Researcher: A tryptophan on one of the target's strands meets several binder side chains at once. The target is an LLM class flavin-dependent oxidoreductase from the Terrabacteria group, possibly one domain of it, and the binder is a 64-residue minibinder.

Target: MKYGTVLAVGDPRPIPELARAAEAAGWDAIFLADPVWGVAPWVTLAACAAVTGRIRLGTMLTPPSAWRPWRLAAEVATLDNLSGGRAILSVGLGATDAGFEDVGEETDRRVRAQLLDEGLDIITGLWKGQPFSYEGRRYRLTPINFPAPPPPVQQPRVPIWCVGLGAIASRWTGRFATTGCCRMCSAMG

Starting binder: MRLKLAVQKKNSHDFSPAEFIDFDDSSEILKKLIKNPEDIEYIIVFLSDGLSIEEVLKILKSKI

Backbone model:
Amino acid sequence: MKYGTVLAVGDPRPIPELARAAEAAGWDAIFLADPVWGVAPWVTLAACAAVTGRIRLGTMLTPPSAWRPWRLAAEVATLDNLSGGRAILSVGLGATDAGFEDVGEETDRRVRAQLLDEGLDIITGLWKGQPFSYEGRRYRLTPINFPAPPPPVQQPRVPIWCVGLGAIASRWTGRFATTGCCRMCSAMG
Amino acid sequence: MRLKLAVQKKNSHDFSPAEFIDFDDSSEILKKLIKNPEDIEYIIVFLSDGLSIEEVLKILKSKI
């Protein structure tokens, strides 16, 4: 059994030293919030990676609906390379009062779940290599074959943790609506 | 001390809802959250301002 902690971030400057101290104390992981607007977690985690050698580094949680999937894929892959394979990506819909409406991000839970599913399909597809193409309900990508960043170093991939979406259908949480009955289905990743 | 906890299970994408646990008394919420400790990969603490990361880890290891 491993122990992780979510650090509250108001000022990013002390966070790298706090990550080093958490590692020295025996913590196995640290996590930062990924707000619609706030201190940038991937930049801050990169600074944490530079002063730590063992502790896992992740978000708690990233709403994929608030990211362009290719931008998020690059952030995580870059952190994973900089950290020597210590990145963790945790995802969910985000809090309903987290400023999504204020900045014009999608607020409908069903649409955000679709953006999460397709976003993670694109993210994991880009990590596997190029050329990559995608056609879904929310995203359409033509084949991408220009120079790509190094893929994540972790095998089989960077761990992806999903916060439950309730009865909303999602391939990544293993929950699907079925005709006549709502039943949970497992989609092993 | 009262902590906000969640769990990540082994061989799963699923992350549990967070629960508030009062470590100054025996909590049935804590027992339910970790009822099958062999299935848990991570225990995650949502750290409040002013709490020592060293002391929180000691409490977790002593109570779990």
């Amino acid at each position: 059994m491993k122990y992780g902690t979510v650090l509250a971030v108001g000022d990013p400057r002390p966070i790298p030293e706090l990550a080093r101290a958490a590692e020295a104390a025996g913590w196995d992981a640290i996590f930062l919030a990924d707000p619609v607007w706030g201190v940038a977690p991937w930049v801050t985690l990169a600074a944490c990676a530079a002063v730590t050698g063992r502790i896992r580094l992740g978000t708690m949680l990233t709403p994929p609906s608030a990211w362009r999937p290719w931008r998020l894929a690059a952030e995580v892959a870059t952190l994973d390379n900089l950290s020597g394979g210590r990145a963790i990506l945790s995802v969910g819909l985000g809090a309903t009062d987290a400023g999504f409406e204020d900045v014009g991000e999608e607020t409908d839970r069903r649409v955000r779940a679709q953006l999460l599913d397709e976003g993670l399909d694109i993210i994991t597809g880009l990590w596997k290599g190029q050329p990559f193409s995608y056609e879904g309900r929310r995203y359409r990508l033509t084949p991408i074959n220009f120079p790509a960043p190094p893929p994540p170093v972790q095998q089989p991939r960077v761990p992806i943790w999903c916060v439950g979406l309730g009865a909303i259908a999602s391939r990544w949480t293993g929950r699907f609506a079925t005709t006549g009955c709502c039943r949970m289905c497992s989609a092993m990743g | 001390m009262r902590l906000k906890l969640a769990v990540q299970k082994k061989n799963s994408h699923d992350f549990s809802p967070a629960e508030f646990i009062d470590f100054d008394d025996s909590s049935e919420i804590l027992k339910k959250l970790i009822k099958n400790p062999e299935d848990i990969e991570y225990i995650i603490v949502f750290l409040s301002d002013g709490l020592s990361i060293e002391e929180v880890l000691k409490i977790l290891k002593s109570k779990i």

How do they meet?

Modeller: The binder's third strand pairs with target Lys2 to Val6, beside that tryptophan, Trp161. Its second helix covers target Tyr3 and Trp27. All structures and outcomes here are computed, and none is confirmed by experiment. Each round edits the template, the best binder so far.

Researcher: What do K32E, I44V, L57A and I64N do?

Modeller: Predicted binding is greatly reduced. On the strand, binder Val44 loses target Gly4. On the helix, Ala57 keeps target Trp27 but gives up Tyr3 and Gly26. Thinner nonpolar contact may outweigh Asn64's new hydrogen bond to Tyr3.

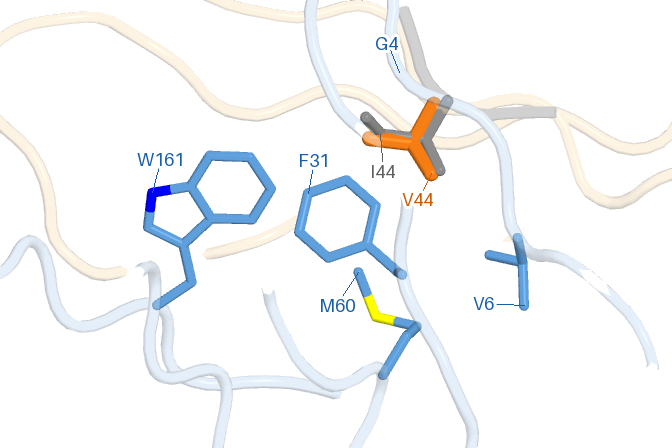
I44V near target Gly4, Phe31 and Trp161, with the old side chain gray, the new one orange and target residues blue. Only one of the repeated predictions is pictured each time, with dashes for its possible hydrogen bonds; only those that persist from model to model count as bonds in the text.

Researcher: And H13Y, E41R and L47V?

Modeller: Predicted binding is essentially unchanged, so the template stays. Binder Tyr13 trades histidine's hydrogen bonds to target Arg157, Ile160 and Cys162 for contact with Cys185, and Val47 loses a backbone bond to target Val6. The contacts don't explain why this costs so little.

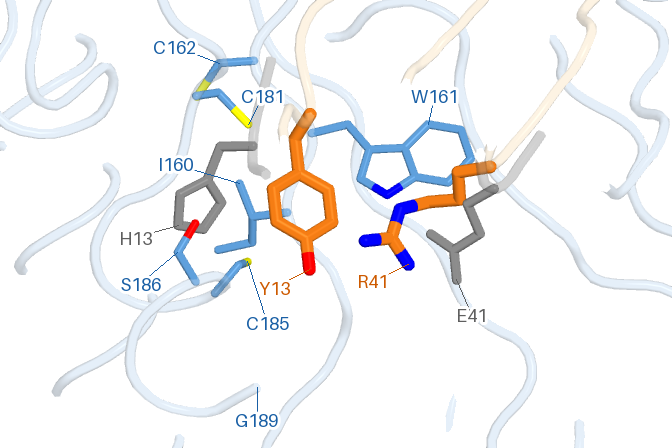
H13Y and E41R, with target Ile160, Cys162 and Cys185.

Researcher: What about R2I, F20E and Y42W?

Modeller: They are predicted to stabilize the complex, and become the template. Binder Trp42 keeps tyrosine's contacts with target Lys2, Ala29 and Trp161 and adds Tyr3, Gly4 and Asp28. Its broader ring is the likely contributor, since the other edited positions make no steady contact. Binder Glu41 also gains a salt bridge to target Lys2.

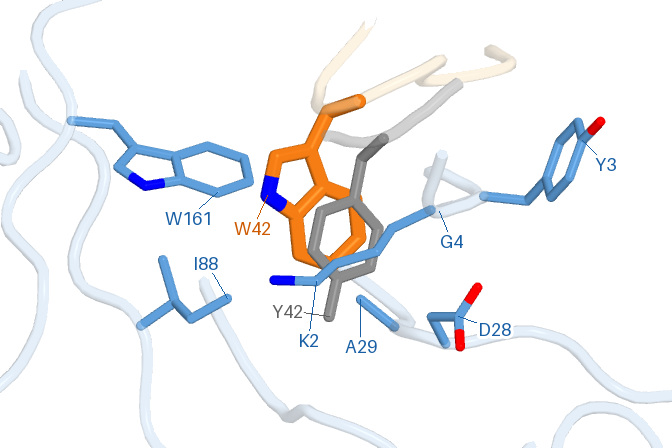
Y42W among target Lys2, Tyr3, Asp28 and Trp161.

Researcher: I40V, L57A and I64V?

Modeller: Computed binding goes down. Both valines still reach target Met1, but binder Ala57 again loses target Tyr3 and Gly26. A methyl group seems too short to span that surface.

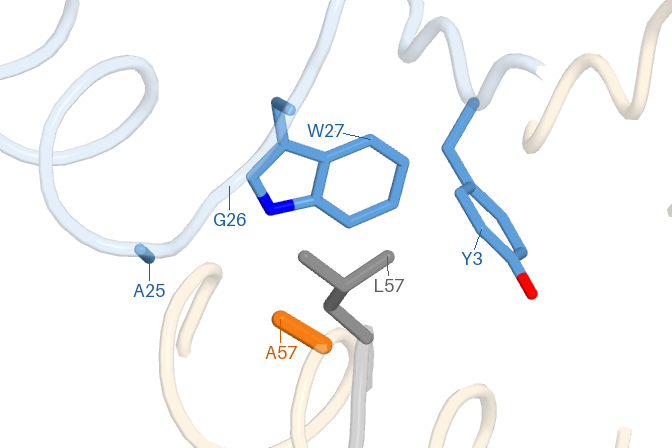
L57A beside target Tyr3, Gly26 and Trp27.

Researcher: How do I40E, I44P, I53R and L57V fare?

Modeller: They are predicted to destabilize the complex severely, leaving no reliable placement to read contacts from. Binder Pro44 may distort the pairing strand, while Arg53 puts charge where isoleucine meets nonpolar target Leu18, Ala22 and Trp27.

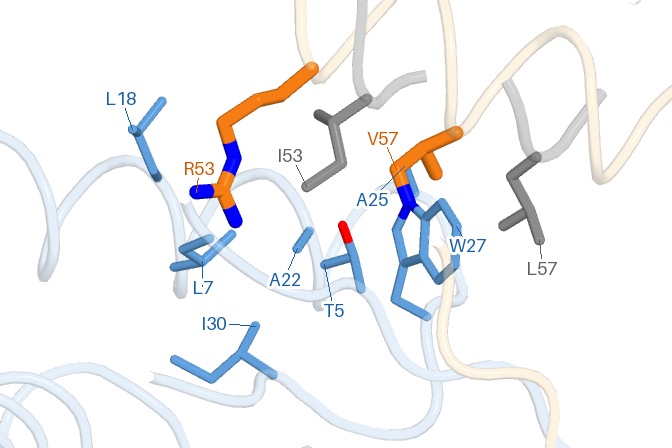
I53R and L57V, with target Leu18, Ala22 and Trp27.

Researcher: P37V, I43A, I44K and I53V?

Modeller: Computed binding drops sharply. The binder moves, and its Ala43 loses target Met1. Lys44 retains only target Met60, losing Gly4, Phe31 and Trp161, a patch probably ill suited to charge. Binder Val53 leaves target Trp27 for Pro14.

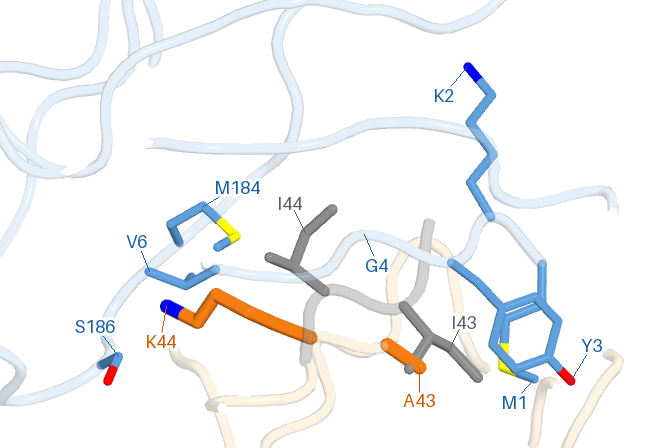
I44K and I43A near target Met1, Tyr3 and Gly4.

Researcher: What follows from E41K, I43L, F46Y and I64V?

Modeller: A large reduction in predicted binding. Binder Lys41 forfeits the salt bridge to target Lys2, while Leu43 and Tyr46 keep their partners. The binder shifts and its Ile53 loses the backbone hydrogen bond to target Trp27, though no single edit can be blamed.

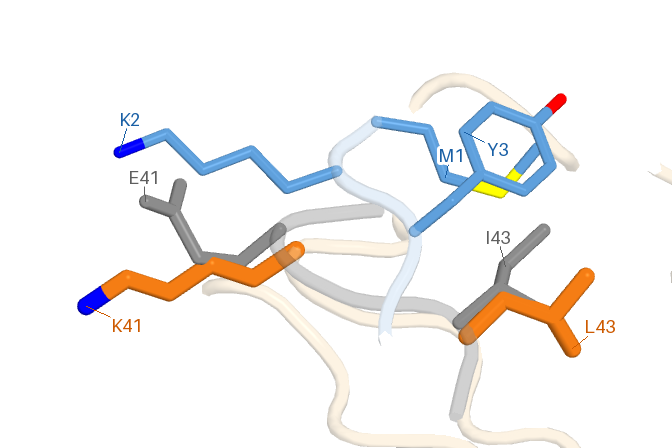
I43L and E41K beside target Met1, Lys2 and Tyr3.

Researcher: D14A, E41I, I53Y and K61D?

Modeller: Predicted binding is much reduced. Binder Tyr53 gains target Leu7 and Ala21 but loses Leu18, and its bulk may be what displaces the binder. The salt bridge disappears, as does binder Leu47's backbone bond to target Val6.

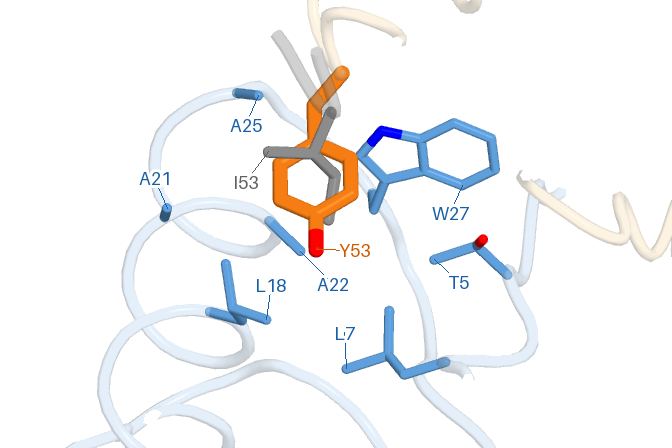
I53Y among target Leu7, Leu18, Ala21 and Trp27.

Researcher: And F46M, L60V and K61L?

Modeller: This set is predicted to destabilize the complex strongly. The binder's helix slides, taking positions 60 and 61 off target Tyr3 and toward Ala21, and Met46 lacks phenylalanine's contact with target Met60. Leucine at binder position 60 may help keep the helix in register.

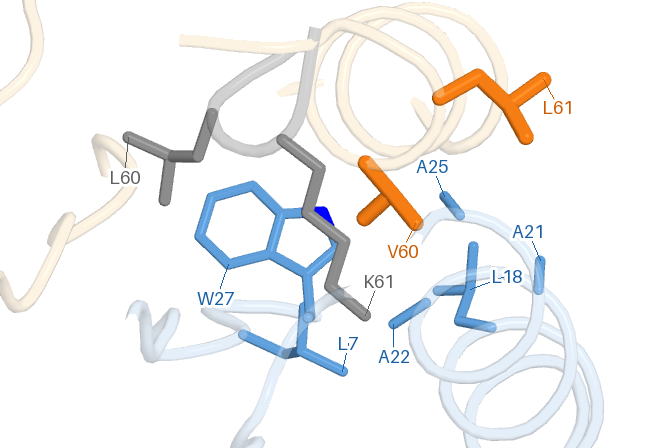
L60V and K61L, with the old binder overlaid on the new pose, near target Ala21, Ala25 and Trp27.

Researcher: What do A6R, Q8K, I44A and I53L do?

Modeller: Predicted binding is improved, and all four enter the template. Binder Arg6 and Lys8 reach target Val163 and Trp161, plausibly through their long aliphatic stems. Leu53 adds target Ala21. Ala44 keeps only target Phe31 and Met60, while binder His13 and Phe15 gain backbone bonds to target Cys162. The salt bridge goes. Credit belongs to the set.

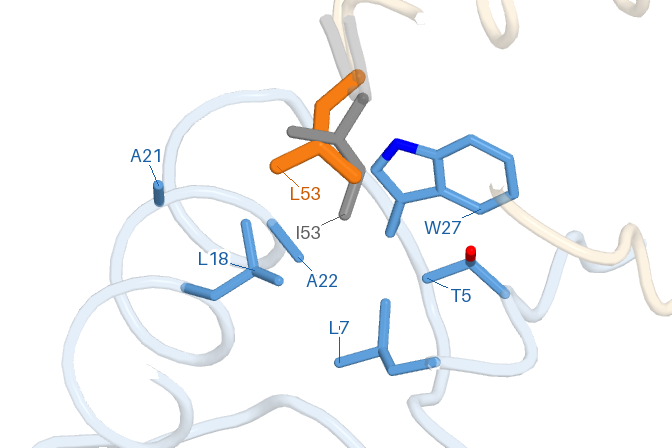
I53L among target Leu18, Ala21, Ala22 and Trp27.

Researcher: L5V, K8R, H13N and I43V?

Modeller: Computed binding holds about level, and the template stays. Binder Arg8 still lies against target Trp161, and Asn13 keeps the Cys162 backbone bond while adding one to Ile160. Val43 preserves isoleucine's contacts, so these look like workable substitutes.

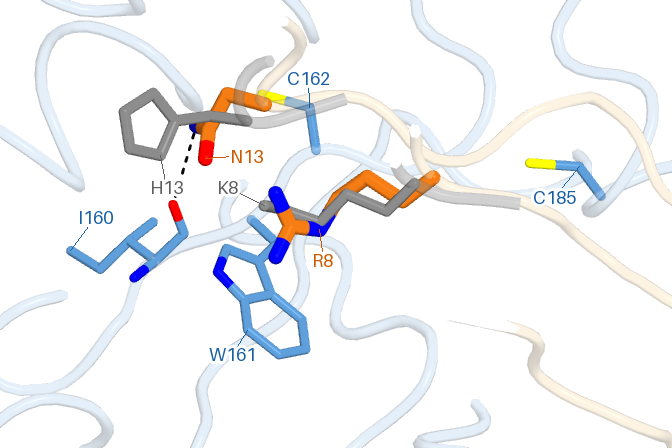
H13N and K8R beside target Ile160, Trp161 and Cys162.

Researcher: How about H13E, E41R and A44L?

Modeller: Computed binding goes down steeply. Binder Glu13 loses the backbone bond to target Cys162, and Leu44 swaps target Met60 for Gly4. The binder shifts, pulling its Arg6 and Lys8 off target Val163 and Trp161. Size alone hardly explains it, since earlier templates accommodate Ile44.

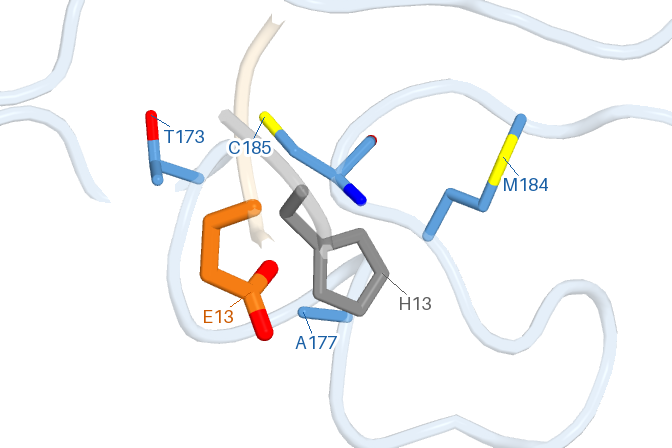
H13E, with the old binder overlaid on the new pose, near target Thr173 and Met184.

Researcher: F15Y, I40W and V56M?

Modeller: Predicted binding falls a long way. Each new side chain keeps its predecessor's partners, so contacts explain little. Binder Tyr15 may pay for placing a hydroxyl among target Met60, Trp161 and Val163, and binder Leu53 loses target Leu18.

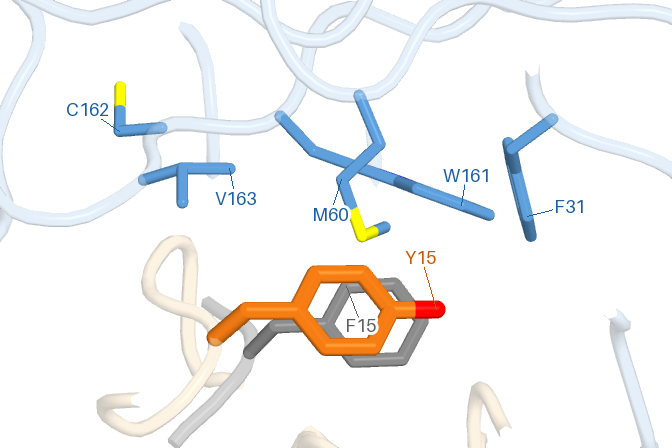
F15Y among target Met60, Trp161 and Val163.

Researcher: R6N, E54A and V56I?

Modeller: They are predicted to destabilize the complex. Binder Asn6 and Ala54 only graze target Val163 and Ala25, which their longer predecessors rest against, while Ile56 keeps target Trp27. Lost reach is a plausible cause.

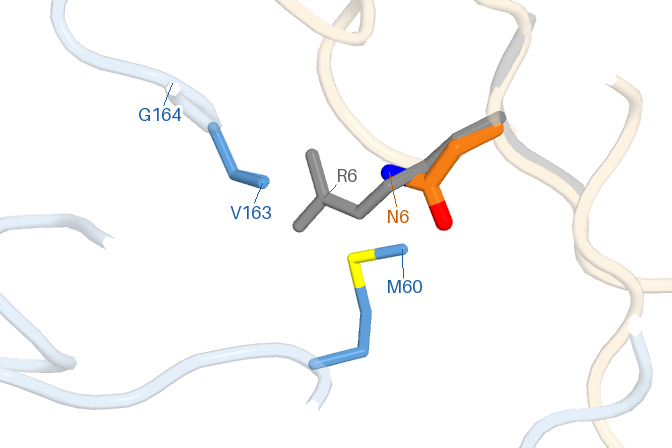
R6N near target Met60, Val163 and Gly164.

Researcher: And K8S, I43V and L60I?

Modeller: Predicted binding is reduced. Binder Ser8 scarcely reaches target Trp161, and Ile60 keeps target Tyr3 but loses Trp27. These are likelier causes than Val43, which retains its contacts and also appears in a neutral round.

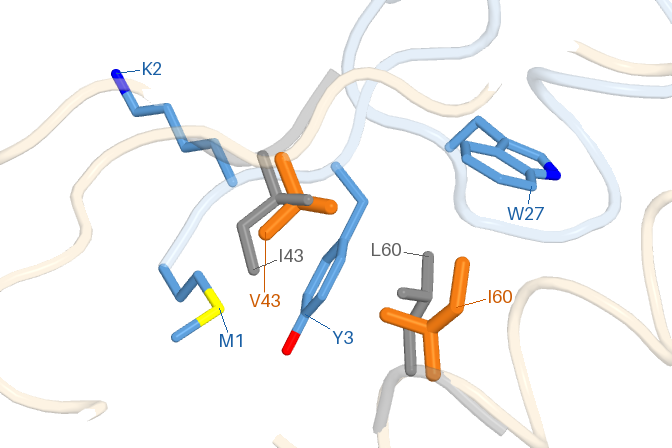
I43V and L60I beside target Met1, Tyr3 and Trp27.

Researcher: What about R6I, D14N, L57M and K63F?

Modeller: Computed binding declines. Binder Ile6 exchanges target Val163 for Met60, and Met57 loses target Gly26, perhaps fitting less closely than leucine. Asn14 and Phe63 make little or no contact.

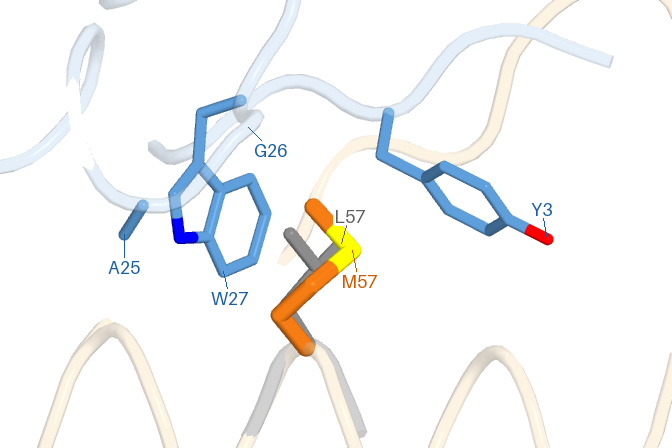
L57M beside target Tyr3, Gly26 and Trp27.

Researcher: Which design comes out best?

Modeller: The template carrying R2I, A6R, Q8K, F20E, Y42W, I44A and I53L. Its predicted binding is improved over the start, and the modelled interface is confident.

Final binder: MILKLRVKKKNSHDFSPAEEIDFDDSSEILKKLIKNPEDIEWIAVFLSDGLSLEEVLKILKSKI

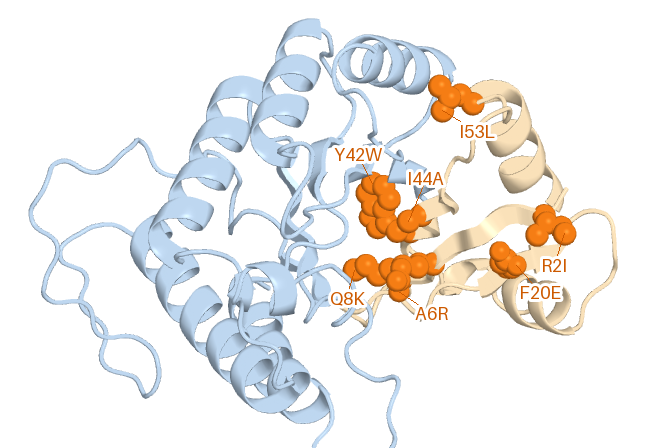
The final complex, with the target pale blue, the binder pale orange and side chains that differ from the start as orange spheres.

Researcher: So what does this target want?

Modeller: The predictions favor a binder strand, positions 41 to 47, paired with target Lys2 to Val6. It carries a broad aromatic at 42, isoleucine or valine at 43, and a nonpolar residue at 44, alanine in the best design. Binder leucines at 53, 57 and 60 cover target Trp27 and its neighbors. Around target Trp161 and Val163, the predictions favor binder Phe15 and long side chains at 6 and 8.

They disfavor proline or charge at binder position 44, arginine or tyrosine at 53, shorter side chains at 57 and 60, and sets that slide the helix. Because edits always come in groups, each single-position preference remains an inference.